Client: The target is 30S ribosomal protein S6 alpha from flowering plants (Mesangiospermae): MAETLDFSSSLFEGGFGSDEDANSESVEEKEELQCPPGLRQYETMAVLRPDLTEDHRLQLTQKYEELLVAGGAMYVEVFNRGVIPLAYSIKKKNKAGETNNYLDGIYLLFTYFTKPDSINILEETLRADDDVIRSMTSKIRKRKY

The starting design is a 65-residue minibinder: GLEAVLRRLRRRLEREYSPEDVDFFLNLVKLSESISNFVRENPGGSPEDLERIIRARFRRFIRSN

Predicted starting complex, target first:
Amino acid sequence: MAETLDFSSSLFEGGFGSDEDANSESVEEKEELQCPPGLRQYETMAVLRPDLTEDHRLQLTQKYEELLVAGGAMYVEVFNRGVIPLAYSIKKKNKAGETNNYLDGIYLLFTYFTKPDSINILEETLRADDDVIRSMTSKIRKRKY
Amino acid sequence: GLEAVLRRLRRRLEREYSPEDVDFFLNLVKLSESISNFVRENPGGSPEDLERIIRARFRRFIRSN
Repeated sequence: MAETLDFSSSLFEGGFGSDEDANSESVEEKEELQCPPGLRQYETMAVLRPDLTEDHRLQLTQKYEELLVAGGAMYVEVFNRGVIPLAYSIKKKNKAGETNNYLDGIYLLFTYFTKPDSINILEETLRADDDVIRSMTSKIRKRKY
Repeated sequence: GLEAVLRRLRRRLEREYSPEDVDFFLNLVKLSESISNFVRENPGGSPEDLERIIRARFRRFIRSN
């Protein structure tokens, strides 16, 4: 079945429509997760202090969801990956000048589509937040076609 | 699969880069939705292709950190 994968391959089925249009219409709601015009897809991992209460973690989750939406993000999802031990501790200096070493962290993953210009504010806010030990944003390039 | 690729990459990357950065990066890969989707969409894919994609992400990670 060699090349059905993408059948046709190509171009076609990887996504859509080759011979016939296929059934594109009936799947359009699933395709709302495709990249909206003018936006790009990103993932941001924020590693939070492991000693936060559940209520505080939920407040931080809501804070960053709202910050993303205020910057124009769409289809924001949050995945709580839980507390994960680190093979090496992370040092973080807080606003009071104290350096703390953390041996684990709460990993929250945000997936979303937004304007590239909005990423700087998100990253600056995460770096300034004493409850965030480390963060990293990746731009997602699924399939490149 | 993914775990075997990550173990090999950790060993190689820790020779040249900070173990703290390597550990953080590999946790990002393990928890990434996009990497999980790639693995799921390519179930018979070669470990070498997966390693190549992850190394490319590592280069971008090191440049921005």

How does it sit?

Consultant: Every structure and outcome here is a computed prediction, with no binding measured. The binder lies across the target's strands. From its second helix, F24, L28 and L31 cover a patch including target M45, V47, Y107 and M136, while D21 pairs with target R134. Binder P19 and D23 meet the target loop around Y88, and binder S32, E33 and S34 hydrogen-bond to target E43. Each step edits the binder and is compared with the reference, the best design so far.

Client: What's the likely effect of D23V with N65Y?

Consultant: A predicted loss in binding. D23 hydrogen-bonds to the backbone of target A87, which valine's side chain cannot do, while N65 only grazes target R134. The variant has no reliable placement, and neither edit can be blamed alone.

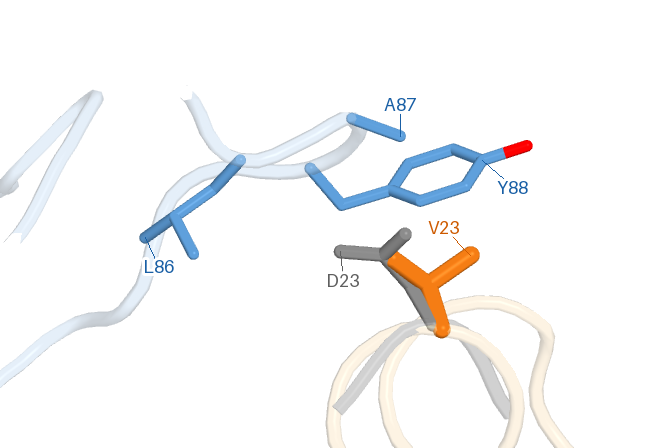
D23V overlaid on the earlier pose near target A87 and Y88, with the old side chain gray, the new one orange and target residues blue. In every panel, a dashed line is a polar contact in that particular model; the description keeps to bonds found in a majority of the models.

Client: Would N27V with N65Q be expected to raise or lower binding?

Consultant: Raise it greatly, most likely. In the second helix, V27 gives up a hydrogen bond to target Y107 but rests against both that ring and target L86. At the binder's tail, the longer Q65 hydrogen-bonds to target R134. The pose shifts, and either change could be responsible. Both enter the reference.

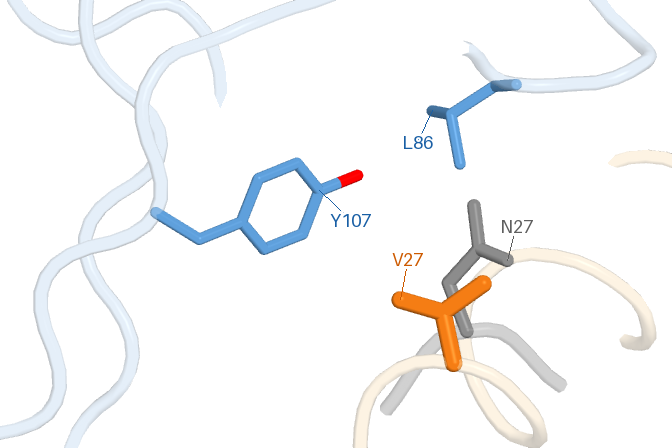
N27V beside target L86 and Y107.

Client: True or false: P19I is predicted to bind less tightly than the reference.

Consultant: True, far less tightly by prediction. P19, in the second helix, leans on target Y88; with isoleucine, no dependable pose emerges. Proline's rigid ring may both fit the aromatic face and set the local backbone shape.

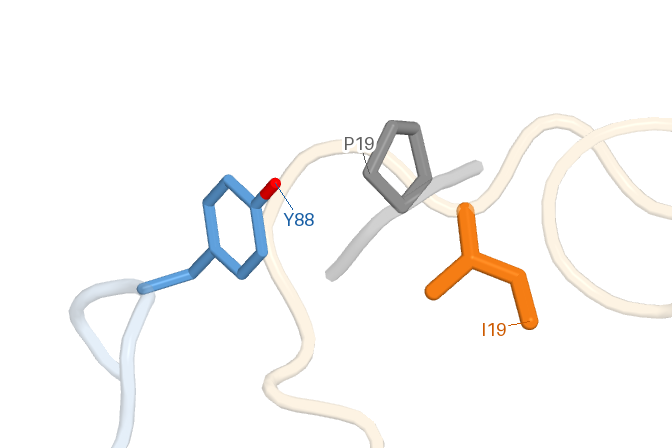
P19I overlaid on the earlier pose beside target Y88.

Client: Should P47Y go into affinity maturation?

Consultant: It's optional; predicted binding is about the same. P47, in the fourth helix, just brushes target T4 and L5, and tyrosine finds no lasting partner as the pose shifts. The position seems peripheral, and the reference keeps proline.

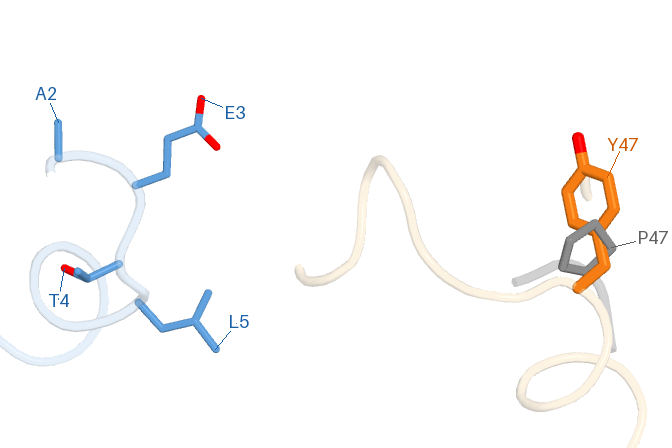
P47Y near target T4 and L5.

Client: Should we consider R60E a downgrade?

Consultant: No, a predicted upgrade. R60, also in the fourth helix, hydrogen-bonds to the backbone of target K139 but puts a positive charge beside target R141. Glutamate turns that repulsion into a salt bridge, which probably explains the gain. The pose adjusts, bringing binder R52 against target Y145. R60E is carried forward.

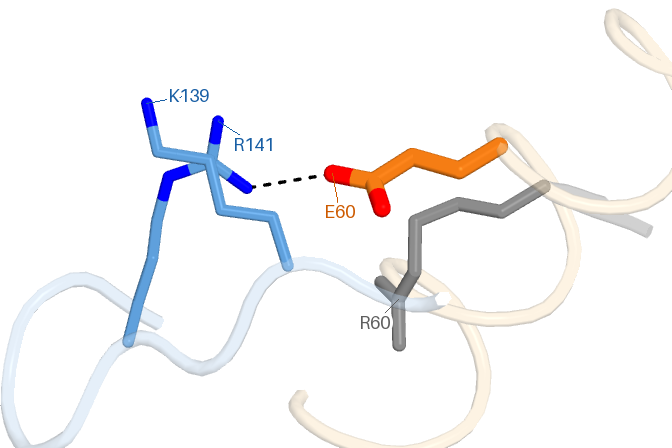
R60E with target K139 and R141.

Client: What should we expect from S36H with R57K?

Consultant: A large loss in predicted binding. Position 36, in the third helix, has no steady target contact before or after. In the fourth helix, K57 keeps arginine's salt bridge to target E43 and adds a hydrogen bond to target S138, which binder E60 now touches too. The pose moves, but these contacts don't explain the loss.

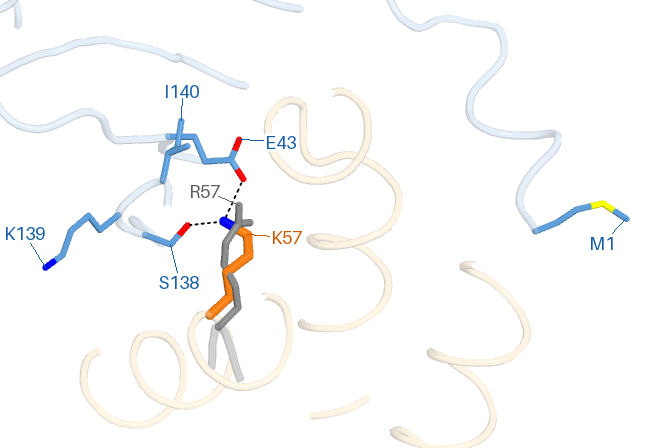
R57K near target E43 and S138.

Client: Relative to the reference, would E33H be expected to raise or lower binding?

Consultant: Lower it sharply, most likely. E33, in the third helix, lies against target F79, L109 and T111 and forms a salt bridge with target R81. In a shifted pose, histidine keeps the backbone hydrogen bond to target E43 but loses T111 and the bridge. The negative charge appears important here.

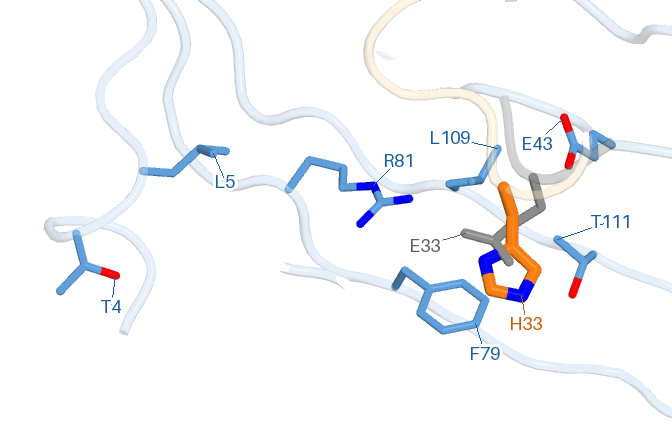
E33H among target E43, F79, R81, L109 and T111.

Client: True or false: F24H with S34N is expected to weaken binding.

Consultant: True, and the predicted drop is large. F24 nestles against target V47, Y107 and R134, while S34, in the third helix, hydrogen-bonds to target E43 and touches target I140. The variant cannot be placed with confidence. A polar ring may suit that largely greasy patch poorly, but this step doesn't separate the edits.

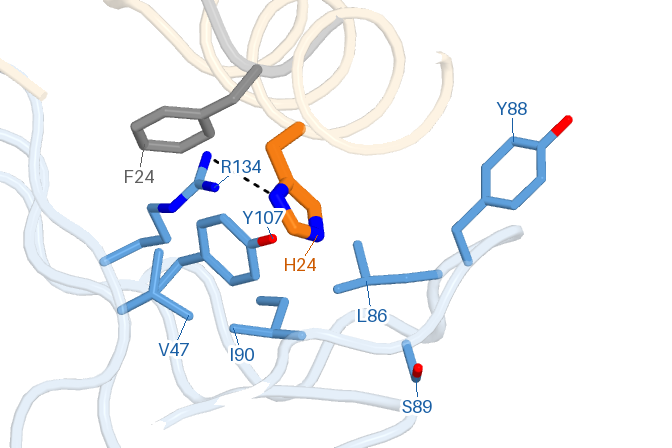
F24H near target V47, Y107 and R134.

Client: Does S34T belong in the maturation round?

Consultant: No; it is predicted to undermine binding. Threonine keeps serine's hydrogen bonding to target E43 and its contact with I140, and also presses against E43. However, the binder shifts and its R52 leaves target Y145. The extra methyl group may crowd a site suited to serine.

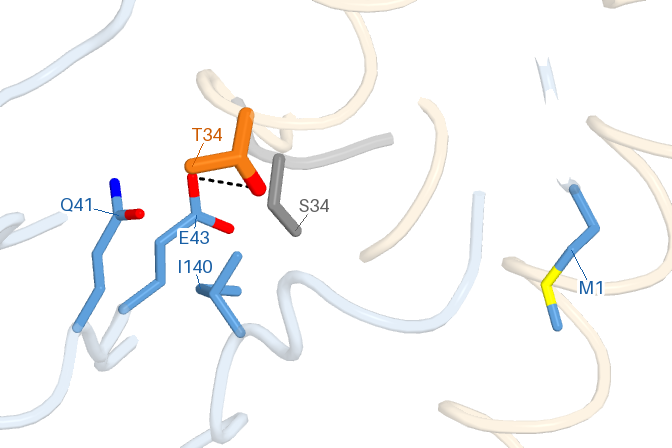
S34T beside target E43 and I140.

Client: Is D21G with E41H a downgrade?

Consultant: Yes, a severe one in the prediction, with no trustworthy pose. Glycine removes the salt bridge to target R134 and may loosen the second helix. E41, in the third helix, sits near the like-charged target E32, so replacing it might ease repulsion, but any such relief fails to rescue the pair.

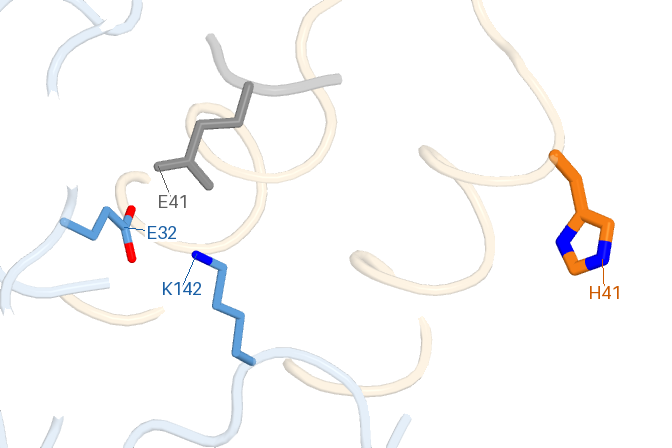
E41H overlaid on the earlier pose near target E32 and K142.

Client: What's the likely effect of D23E with N37R?

Consultant: Likely no real change. In the reference, D23 touches target Y88; glutamate keeps the charge and also reaches target A87. Position 37, in the third helix, has no lasting contact either way. The pose shifts and binder E60 gains a hydrogen bond to the backbone of target K139, without evident benefit. Neither edit is kept.

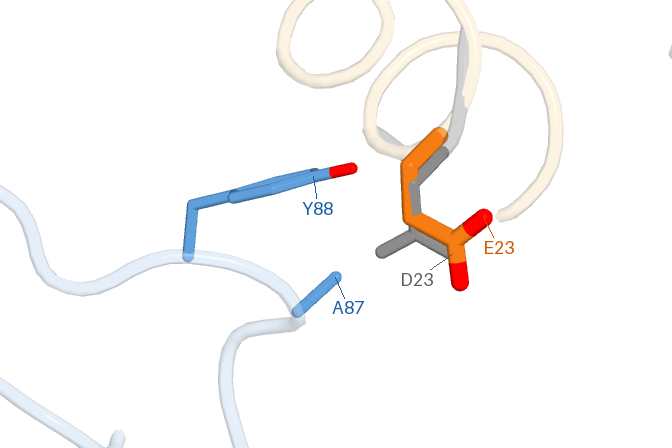
D23E beside target A87 and Y88.

Client: Is F24A with E41R predicted to raise or lower binding?

Consultant: Lower it greatly, most likely. Alanine removes the ring that covers target V47, Y107 and R134, and no reliable pose remains. Arginine could in principle attract target E32, so the missing ring is my suspect, though position 41 is not tested alone.

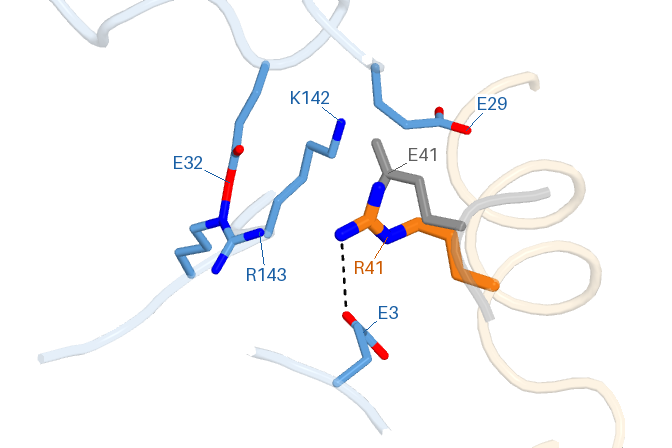
E41R near target E29, E32, K142 and R143.

Client: True or false: F61H is expected to bind less tightly than the reference.

Consultant: True; modelled binding is much weaker. Both rings reach target M136 from the fourth helix, but histidine is more polar and probably a poorer partner for methionine. As the pose changes, binder F25 meets M136 and binder F38 replaces R52 against target Y145, while binder Q65 loses its hydrogen bond to target R134.

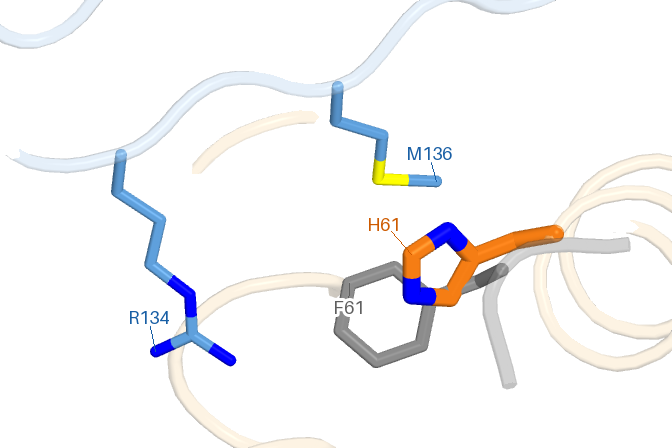
F61H with target R134 and M136.

Client: Should L28G with L31N go into maturation?

Consultant: Yes; the pair is predicted to boost binding. G28 scarcely reaches target M45 and M136, which leucine covers. N31 retains the contact and backbone hydrogen bond with target R81 but gives up target M45, I84 and Y107. Losing hydrophobic contact usually costs something, yet the binder resettles and its F24 regains target S135 and M136. Smaller side chains may let the second helix seat better. Both edits join the reference, with neither credited alone.

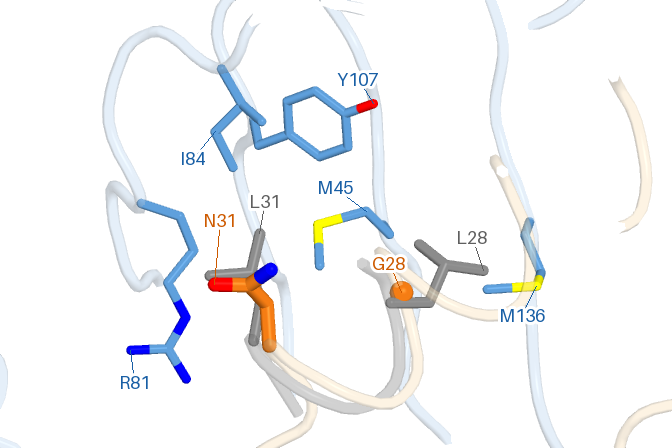
L28G and L31N among target M45, R81, I84, Y107 and M136.

Client: Would D21F count as a downgrade?

Consultant: Yes, a large predicted downgrade. Aspartate's salt bridge to target R134 disappears, the pose shifts, and phenylalanine finds no stable contact in exchange. As a lone edit, it suggests that this charge pair matters.

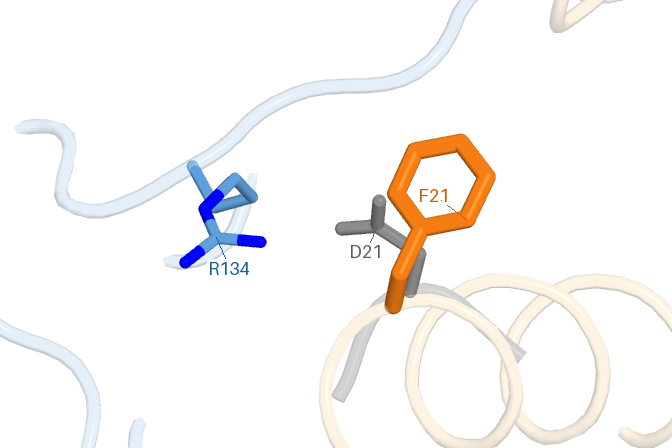
D21F near target R134.

Client: What is F24W likely to do?

Consultant: It is predicted to reduce binding. Tryptophan touches the same target residues, V47, R134, S135 and M136, but the binder moves. Its D21 loses the bridge to R134, and its S34 loses a hydrogen bond to target E43. The larger ring may push those partners out of alignment.

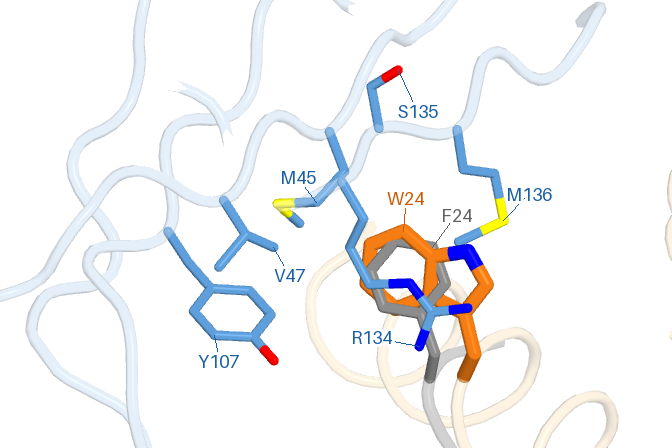
F24W among target V47, R134, S135 and M136.

Client: Which design comes out best overall?

Consultant: The one carrying N27V, L28G, L31N, R60E and N65Q: GLEAVLRRLRRRLEREYSPEDVDFFLVGVKNSESISNFVRENPGGSPEDLERIIRARFREFIRSQ

It is predicted to bind far better than the start, with a confidently modelled interface.

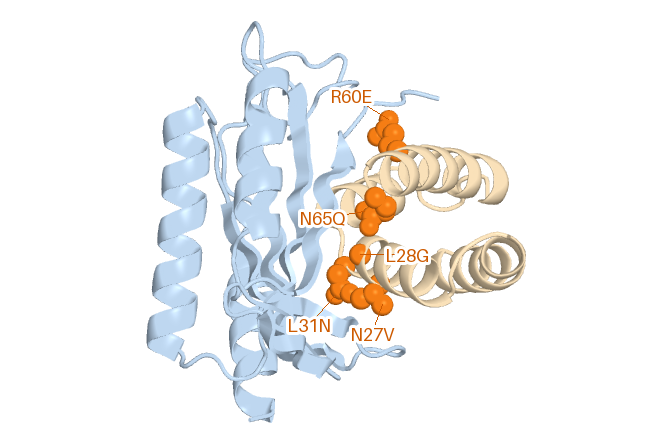
The whole final complex, with the target pale blue, the binder pale orange and side chains that differ from the start as orange spheres.

Client: So what does this target want from a binder?

Consultant: The predictions favor acidic side chains facing its arginines: binder D21, E33 and E60 opposite target R134, R81 and R141, respectively. They favor phenylalanine at binder positions 24 and 61 around target M136, proline at 19 against target Y88, and a small serine at 34, which joins binder S32 and R57 around target E43. Binder V27 with Q65 is favored as a pair, offering nonpolar contact and a hydrogen bond, as is the less bulky combination of G28 with N31.

They argue against removing those salt bridges, placing positive charge beside target R141, enlarging binder positions 24 or 34, or putting histidine at 61. Added bulk is no sure gain here; the favored side chains appear to fit the hydrophobic patch while leaving the surrounding charge pairs intact.